How do you grip a protein surface where greasy side chains sit among aspartates and glutamates? The hydrocarbon is worth burying, but a carboxylate that loses its water needs a new partner, and so does an exposed backbone carbonyl. That was the problem posed by a patch of helices and loops on a CdiI immunity protein domain-containing protein from Streptomyces. The binder was a nanobody of 126 residues.

The target sequence: MREQIISAVQALSDPDHQRRVWIERQYPHPGYFDDLTMNIHILYDDTAVLDDPSAAIGTTLRDASEARTIQCLADRLDEILDALEPEADEAAYLGHPLWPGVVEAAAQAHAALTR

The starting nanobody: QVQLVESGGALVQPGGSLRLSCAASGFISSVAFYRWYRQAPGKEREWVAAISGGYGRTTYEDSVKGRFTISRDDARNTVYLQMNSLKPEDTAVYYCAAITKSAAFIPRPGEEYYHWGQGTQVTVSS

This is the structural model for those sequences.
């Protein structure tokens, strides 16, 4: 599960990947797939790490420092969810003024998780 | 899964007040929004109010602004709709709905967008 979290926050931290792969569907090889849906469901549903990051210390997260970066990412995702309708598409999220804050929080989480 | 149970619907006079309750259970920390919807006979279900599961931000449909207040009691896992200055056109079955954070971003194929309660009847009649 920790590797899935690292992969998902890496994808959320990379606007060039998001444009090329999620929007333009430029996959590196046959059989490859990635999109916003996959990474969001990894973090909310498969690992549930966004639900209570401090409760994940000792399982999928190493310490309070990692948990704080994941909490920051959770907060940025909650803010953009409040700003958009539930049926907004990928382009609406990626083009939203709040999305750069999500990218930055994901980058900080990725840096913490990969130290 | 999230489960929702509404209560508090009643018959009231025009100008009166009611408070509806929506008791939530299950994996409620995953909820992006709680919403109230209403459906009058022969009409489409319409959105009334929403409250976020995290920060508690509220939004309202224009015709209820200033009259209705959505709120949340985290200790009881209950969402409320306080309805004041009720009018005959507010008569409807009121439904509580929840959408998860993941589904609010983009639902997986076949994933339910909304989890619904059973509804509670509100009748405003002189």
């Amino acid at each position: 599960m920790r590797e899935q979290i690292i992969s998902a926050v890496q994808a959320l931290s990379d606007p060039d990947h998001q444009r090329r792969v999620w929007i333009e569907r430029q996959y590196p090889h046959p059989g490859y797939f990635d999109d916003l849906t996959m990474n969001i469901h990894i973090l909310y549903d498969d690992t549930a790490v966004l639900d209570d990051p401090s409760a994940a210390i000792g399982t999928t997260l190493r310490d309070a420092s990692e948990a704080r970066t994941i909490q920051c990412l959770a907060d940025r995702l909650d803010e953009i969810l409040d700003a958009l309708e539930p049926e907004a598409d990928e382009a609406a999220y990626l083009g939203h003024p709040l999305w750069p804050g999500v990218v930055e929080a994901a980058a900080q989480a990725h840096a913490a998780l990969t130290r | 899964q999230v489960q929702l149970v509404e209560s508090g619907g009643a018959l009231v006079q025009p100008g009166g007040s009611l408070r509806l309750s929506c008791a939530a259970s299950g994996f409620i920390s995953s909820v992006a929004f709680y919403r109230w919807y209403r459906q009058a006979p022969g009409k489409e279900r319409e959105w009334v109010a929403a409250i976020s599961g995290g920060y508690g931000r509220t939004t309202y449909e224009d015709s209820v602004k200033g009259r209705f207040t959505i709120s949340r009691d985290d200790a009881r896992n209950t969402v409320y709709l306080q309805m004041n200055s009720l009018k005959p056109e507010d008569t409807a079955v009121y439904y509580c709905a929840a959408i998860t954070k993941s589904a609010a971003f983009i639902p997986r194929p076949g994933e339910e967008y909304y989890h619904w309660g059973q509804g509670t009847q509100v009748t405003v009649s002189s």

Residues are numbered sequentially along each chain, with no antibody numbering scheme. Every structure and effect here was computed, and none was confirmed by experiment.

In the starting model, the nanobody's CDR1 reached target D51 and P86, while CDR2 rested against target E79 and D82. The long CDR3 met both acidic residues and a hydrophobic cluster that included target I40, L77, L81 and Y93. Each mutant was compared with the parent sequence, meaning the best design up to that point.

My read of the prediction for F33->W, in CDR1, was a probable gain in affinity. The phenylalanine had simply leaned on target P86. Tryptophan kept that contact and added a hydrogen bond to the backbone of target L81. An indole offers both a flat face for a proline and an NH for a carbonyl, which likely explained the gain, even though binder I106 gave up a backbone hydrogen bond to target H41. This mutant became the parent sequence.

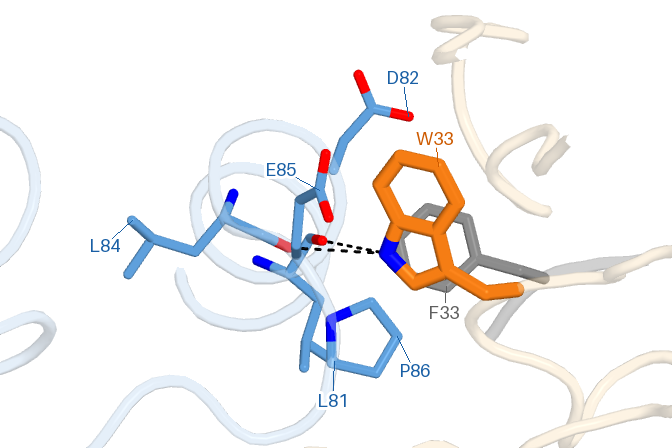
F33->W, with the old side chain in gray, the new one in orange, and target L81, D82, L84, E85 and P86 in blue. These views use one predicted model apiece and draw its polar contacts as dashes; the description keeps to bonds found in a majority of the models.

S30->R, also in CDR1, came out as a probable wash in the model. The serine had no consistent contact, and arginine only grazed target Y44, D45, A48 and D51. A positive charge near two aspartates sounds attractive, but it formed no salt bridge, and elsewhere binder R35 lost its own with target E87. The parent sequence kept its serine.

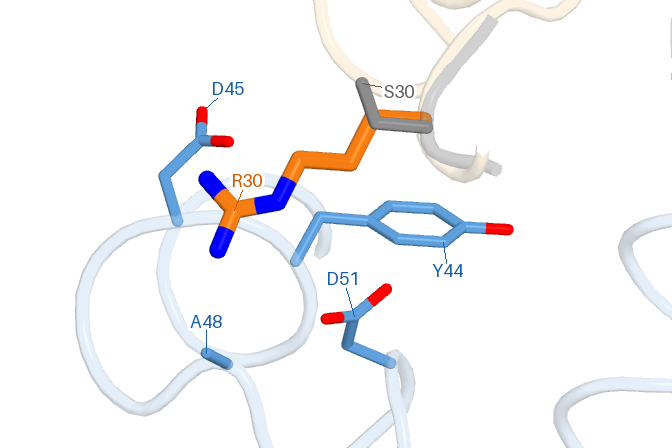
S30->R beside target Y44, D45, A48 and D51.

With S102->K in CDR3, interaction with the target was predicted to be disfavoured. Serine had sat against target Y44 and hydrogen-bonded to D45. Lysine made a salt bridge to that same aspartate, but the Y44 contact disappeared, as did the hydrogen bond from binder S29 to target D51. The ion pair apparently did not pay for fitting a long, flexible chain where a short one already reached, and the replacement was dropped.

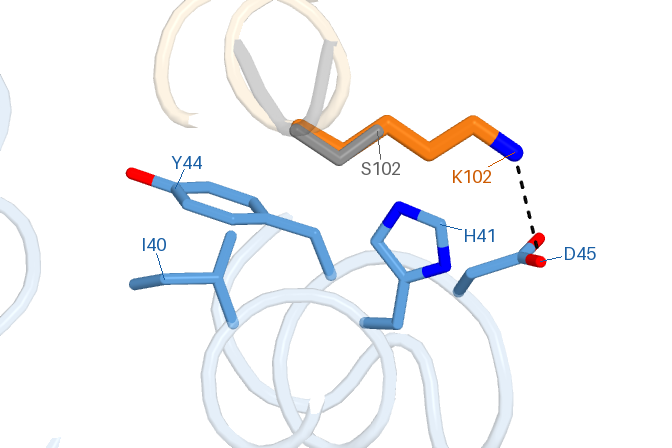
S102->K with target I40, H41, Y44 and D45.

I read the pairing of W33->Y in CDR1 with P107->R in CDR3 as a large loss in predicted affinity. In the parent sequence, W33 held target L81 and P86, while P107 only brushed target T37 and E87. The mutant could not be placed reliably on the target, leaving no new contacts to interpret. Tyrosine puts its hydrogen-bond donor in a different spot, and removing a proline can loosen a loop, so either replacement could have been responsible. Neither was kept.

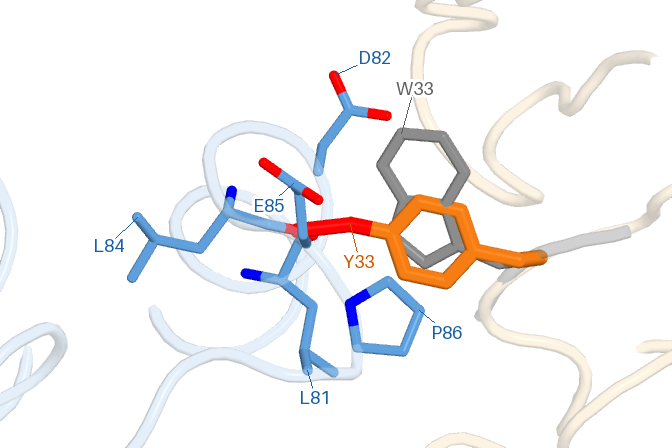
W33->Y near target L81, D82, L84, E85 and P86.

For R35->N, at the end of CDR1, the computed verdict was a severe impairment. The arginine had lain against target P86 and formed a salt bridge with E87. With asparagine, the model found no convincing binding arrangement. A short, neutral amide has neither the reach nor the charge of arginine, which plausibly weakened the hold on this target loop. R35 stayed.

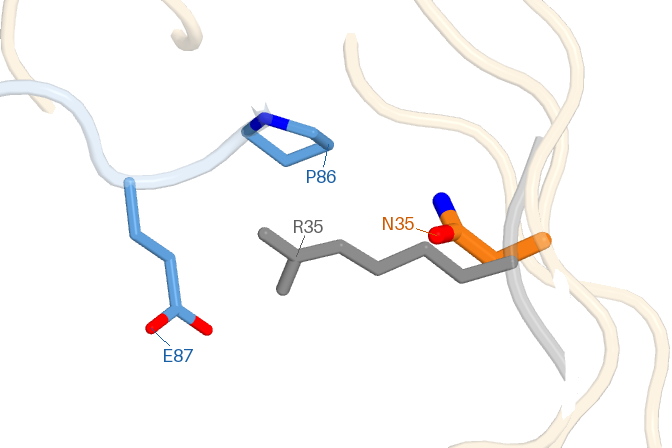
R35->N alongside target P86 and E87.

Under the combination of Y55->V in CDR2 and F105->R in CDR3, binding was expected to be strongly disfavoured. The tyrosine had contacted target E79 and D82, and the phenylalanine had nestled among target L36, I40, L77, L81 and Y93. The mutant's position on the target was too uncertain to describe. Putting a charge into a hydrophobic cluster was the obvious suspect, but this mutant alone could not separate the two replacements. Both were discarded.

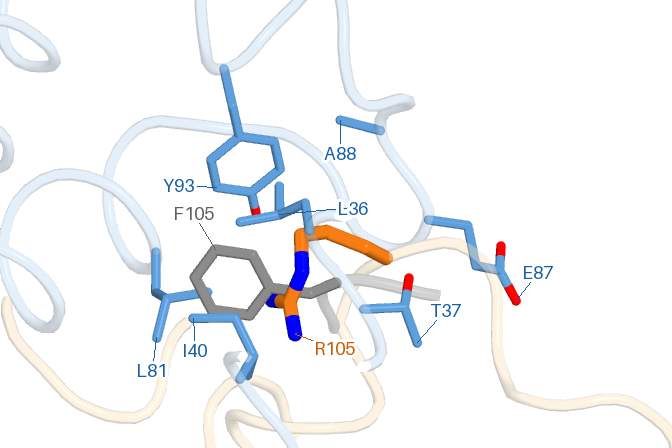
F105->R among target L36, T37, I40, L81, E87, A88 and Y93.

My reading of R108->G, in CDR3, was a gain in modelled affinity. The arginine had paired with target D46 in the starting design, but in the parent sequence it had no steady partner. Glycine itself hardly reached target E87, while the neighbouring binder P109 picked up a contact with target P86. Perhaps shedding an idle side chain and freeing the backbone let the loop settle, though the contacts offered only thin evidence. G108 joined W33 in the parent sequence.

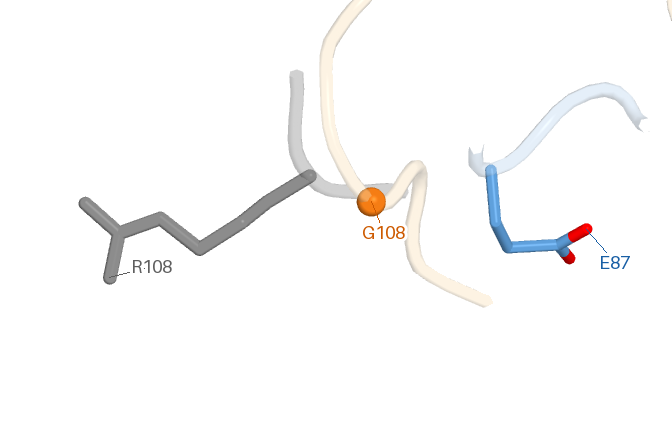
R108->G near target E87.

K101->F, in CDR3, registered as a major impairment in the prediction. Lysine had been doing two jobs, lying against target Y44 and L81 while its amino group formed a salt bridge with D78. The phenylalanine mutant gave no dependable complex. A ring could supply hydrocarbon but had nothing to offer the carboxylate, so this spot seemed to need lysine's greasy stem and charged tip together. The lysine was retained.

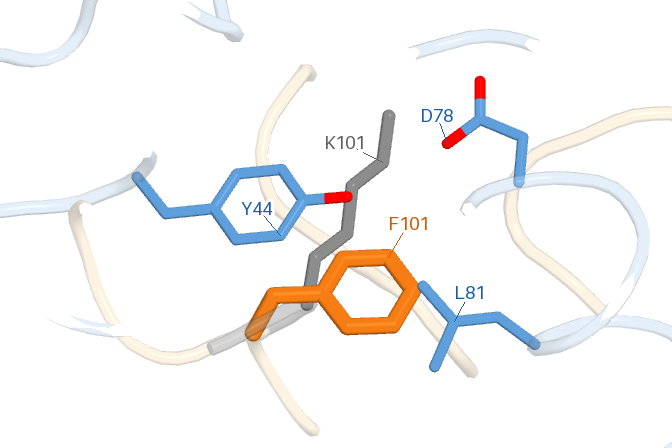
K101->F laid onto the earlier design's pose, with target Y44, D78 and L81.

With F105->R on its own, the modelled interaction was heavily disfavoured. Arginine still touched target L36, I40 and Y93, and the residue even made hydrogen bonds to target T37 and the backbone of A88. However, it lost the phenylalanine's contacts with target L77 and L81. New polar bonds apparently could not offset poorer filling of the cluster and the cost of taking a charge out of water. This replacement was thus damaging without any change at binder position 55, and it was rejected.

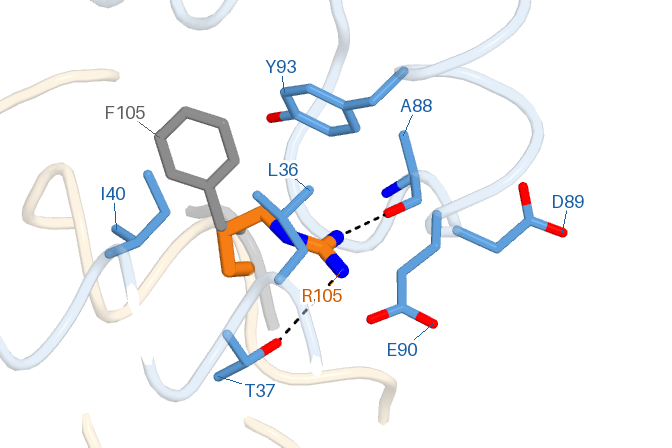
F105->R with target L36, T37, I40, A88, D89, E90 and Y93.

I took R57->Y in CDR2, together with S102->K in CDR3, to be a steep loss in predicted affinity. R57 had donated a hydrogen bond to the backbone of target D82, and S102 had engaged target Y44 and D45. No trustworthy placement emerged for the mutant. The lysine had already hurt an earlier parent sequence, though less severely, so losing the arginine may have added to the damage, but R57->Y was never tested alone. The parent sequence stood.

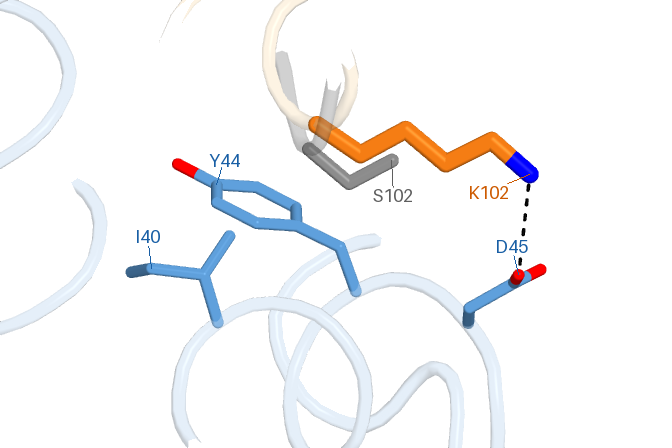
S102->K beside target I40, Y44 and D45.

W33->L, in CDR1, amounted to a large computed impairment. Tryptophan had been touching target D82 and P86 while bonding to the backbone of L81, and with leucine the model could not settle on a complex. Leucine is hydrophobic but lacks both the broad ring and the NH, suggesting that grease alone was insufficient here. The tryptophan remained.

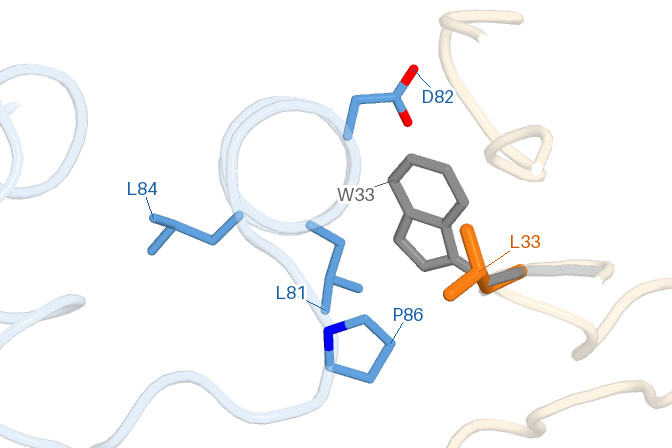
W33->L laid onto the earlier design's pose, with target L81, D82, L84 and P86.

Under Y55->G, in CDR2, predicted binding was essentially unaffected. The tyrosine had spread across target D78, E79 and D82 and made a backbone hydrogen bond to D82, whereas glycine only skimmed that aspartate. Meanwhile, binder W33 traded its D82 contact for target L84 and E85, gaining a hydrogen bond to the L84 backbone, and binder S29 lost its bond to target D51. Either the ring had contributed little or these shifts cancelled its loss. The parent sequence was left unchanged.

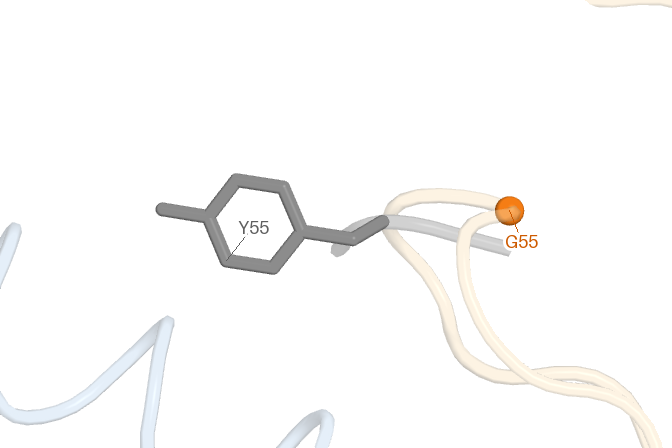
Y55->G, with the old binder laid onto the new pose and no target residue close enough to draw.

My read on W33->I, in CDR1, was a large drop in expected affinity. Isoleucine still met target P86, but it lost the contact with D82 and the hydrogen bond to the L81 backbone. Binder Y55 also came away from target D78. As with leucine, a branched aliphatic side chain seemed a poor substitute for a flat ring carrying a donor, and it was not carried forward.

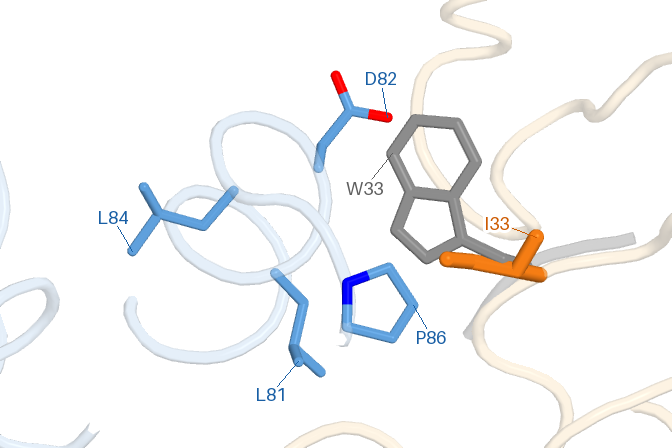
W33->I with target L81, D82, L84 and P86.

Y55->K in CDR2 plus F105->M in CDR3 made for a probable improvement in the model. Lysine kept the contact and backbone hydrogen bond with target D82, let go of D78 and E79, and formed no salt bridge. Methionine held target L36, I40, L81 and Y93, though not L77, so the cluster still had a nonpolar occupant. Elsewhere, binder G54 gained a backbone hydrogen bond to target D82, and binder W33 gained a bond to the backbone of target L84. That W33 bond had also appeared with Y55->G, without a net benefit, so it was unlikely to be the whole explanation. Neither replacement could be credited alone, and both entered the parent sequence.

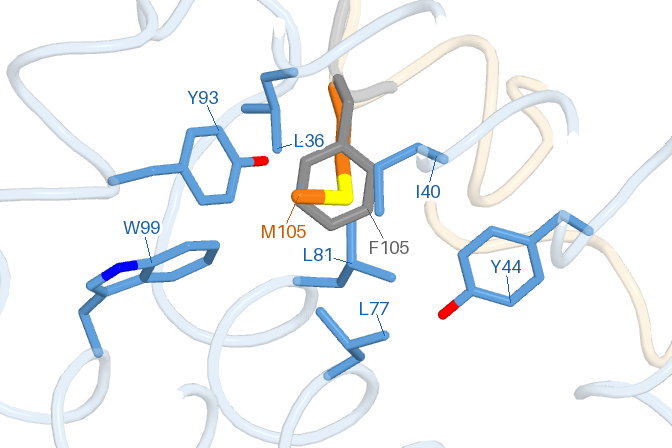
F105->M among target L36, I40, Y44, L77, L81, Y93 and W99.

With S52->R in CDR2, interaction with the target was predicted to be sharply disfavoured. Serine had hydrogen-bonded to target D82. Arginine looked busier, with a salt bridge to D82, a hydrogen bond to the backbone of D78 and a contact with L81, and binder R57 gained a salt bridge with target E85. But binder W33 lost its hydrogen bonds to the backbones of target L81 and L84, along with its E85 contact. The bulky newcomer probably disturbed the tryptophan's seating, and the serine was kept.

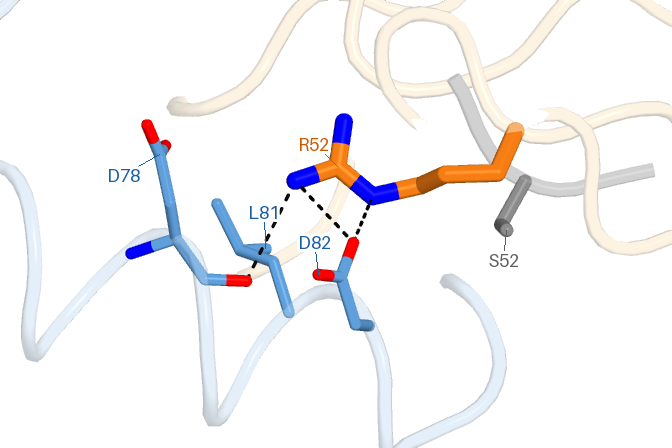
S52->R beside target D78, L81 and D82.

The best design of the series combined F33->W, Y55->K, F105->M and R108->G. It ranked far above the start in predicted binding, and its interface was modelled with confidence.

Its sequence: QVQLVESGGALVQPGGSLRLSCAASGFISSVAWYRWYRQAPGKEREWVAAISGGKGRTTYEDSVKGRFTISRDDARNTVYLQMNSLKPEDTAVYYCAAITKSAAMIPGPGEEYYHWGQGTQVTVSS

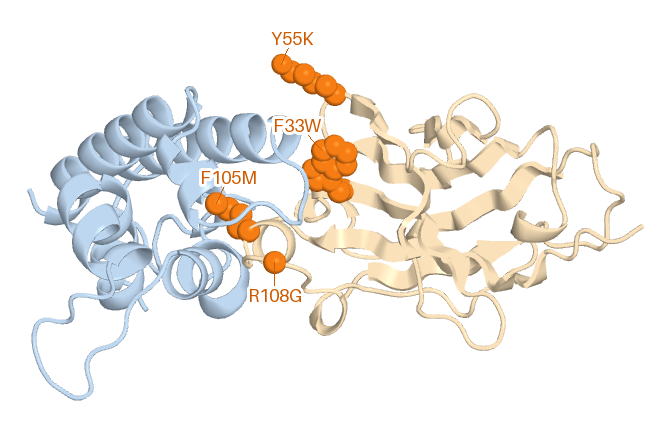
The whole final complex, with the target in pale blue, the binder in pale orange and the side chains that differ from the start as orange spheres.

So what did this target want from a binder? The predictions favoured tryptophan at binder position 33, where it could cover target P86 and hydrogen-bond to the nearby backbone. They favoured a nonpolar side chain, methionine or phenylalanine, at binder position 105, facing target L36, I40, L81 and Y93. Long, basic side chains suited binder position 101, which paired with target D78, and position 35, although R35 retained only its contact with target P86 in the best design. Small serines suited binder positions 52 and 102, each bonding to a target aspartate. Binder position 55 tolerated losing its ring, and glycine did better than arginine at 108.

The predictions argued against branched aliphatic residues at binder position 33, arginine at 105, and trading the basic residues at 35 and 101 for neutral ones. They also gave no support to adding positive charge simply because the surface was acidic. Arginine at binder position 30 made no real difference, and long cations at 52 and 102 formed salt bridges yet lowered the predicted affinity, apparently by disrupting contacts that already fitted.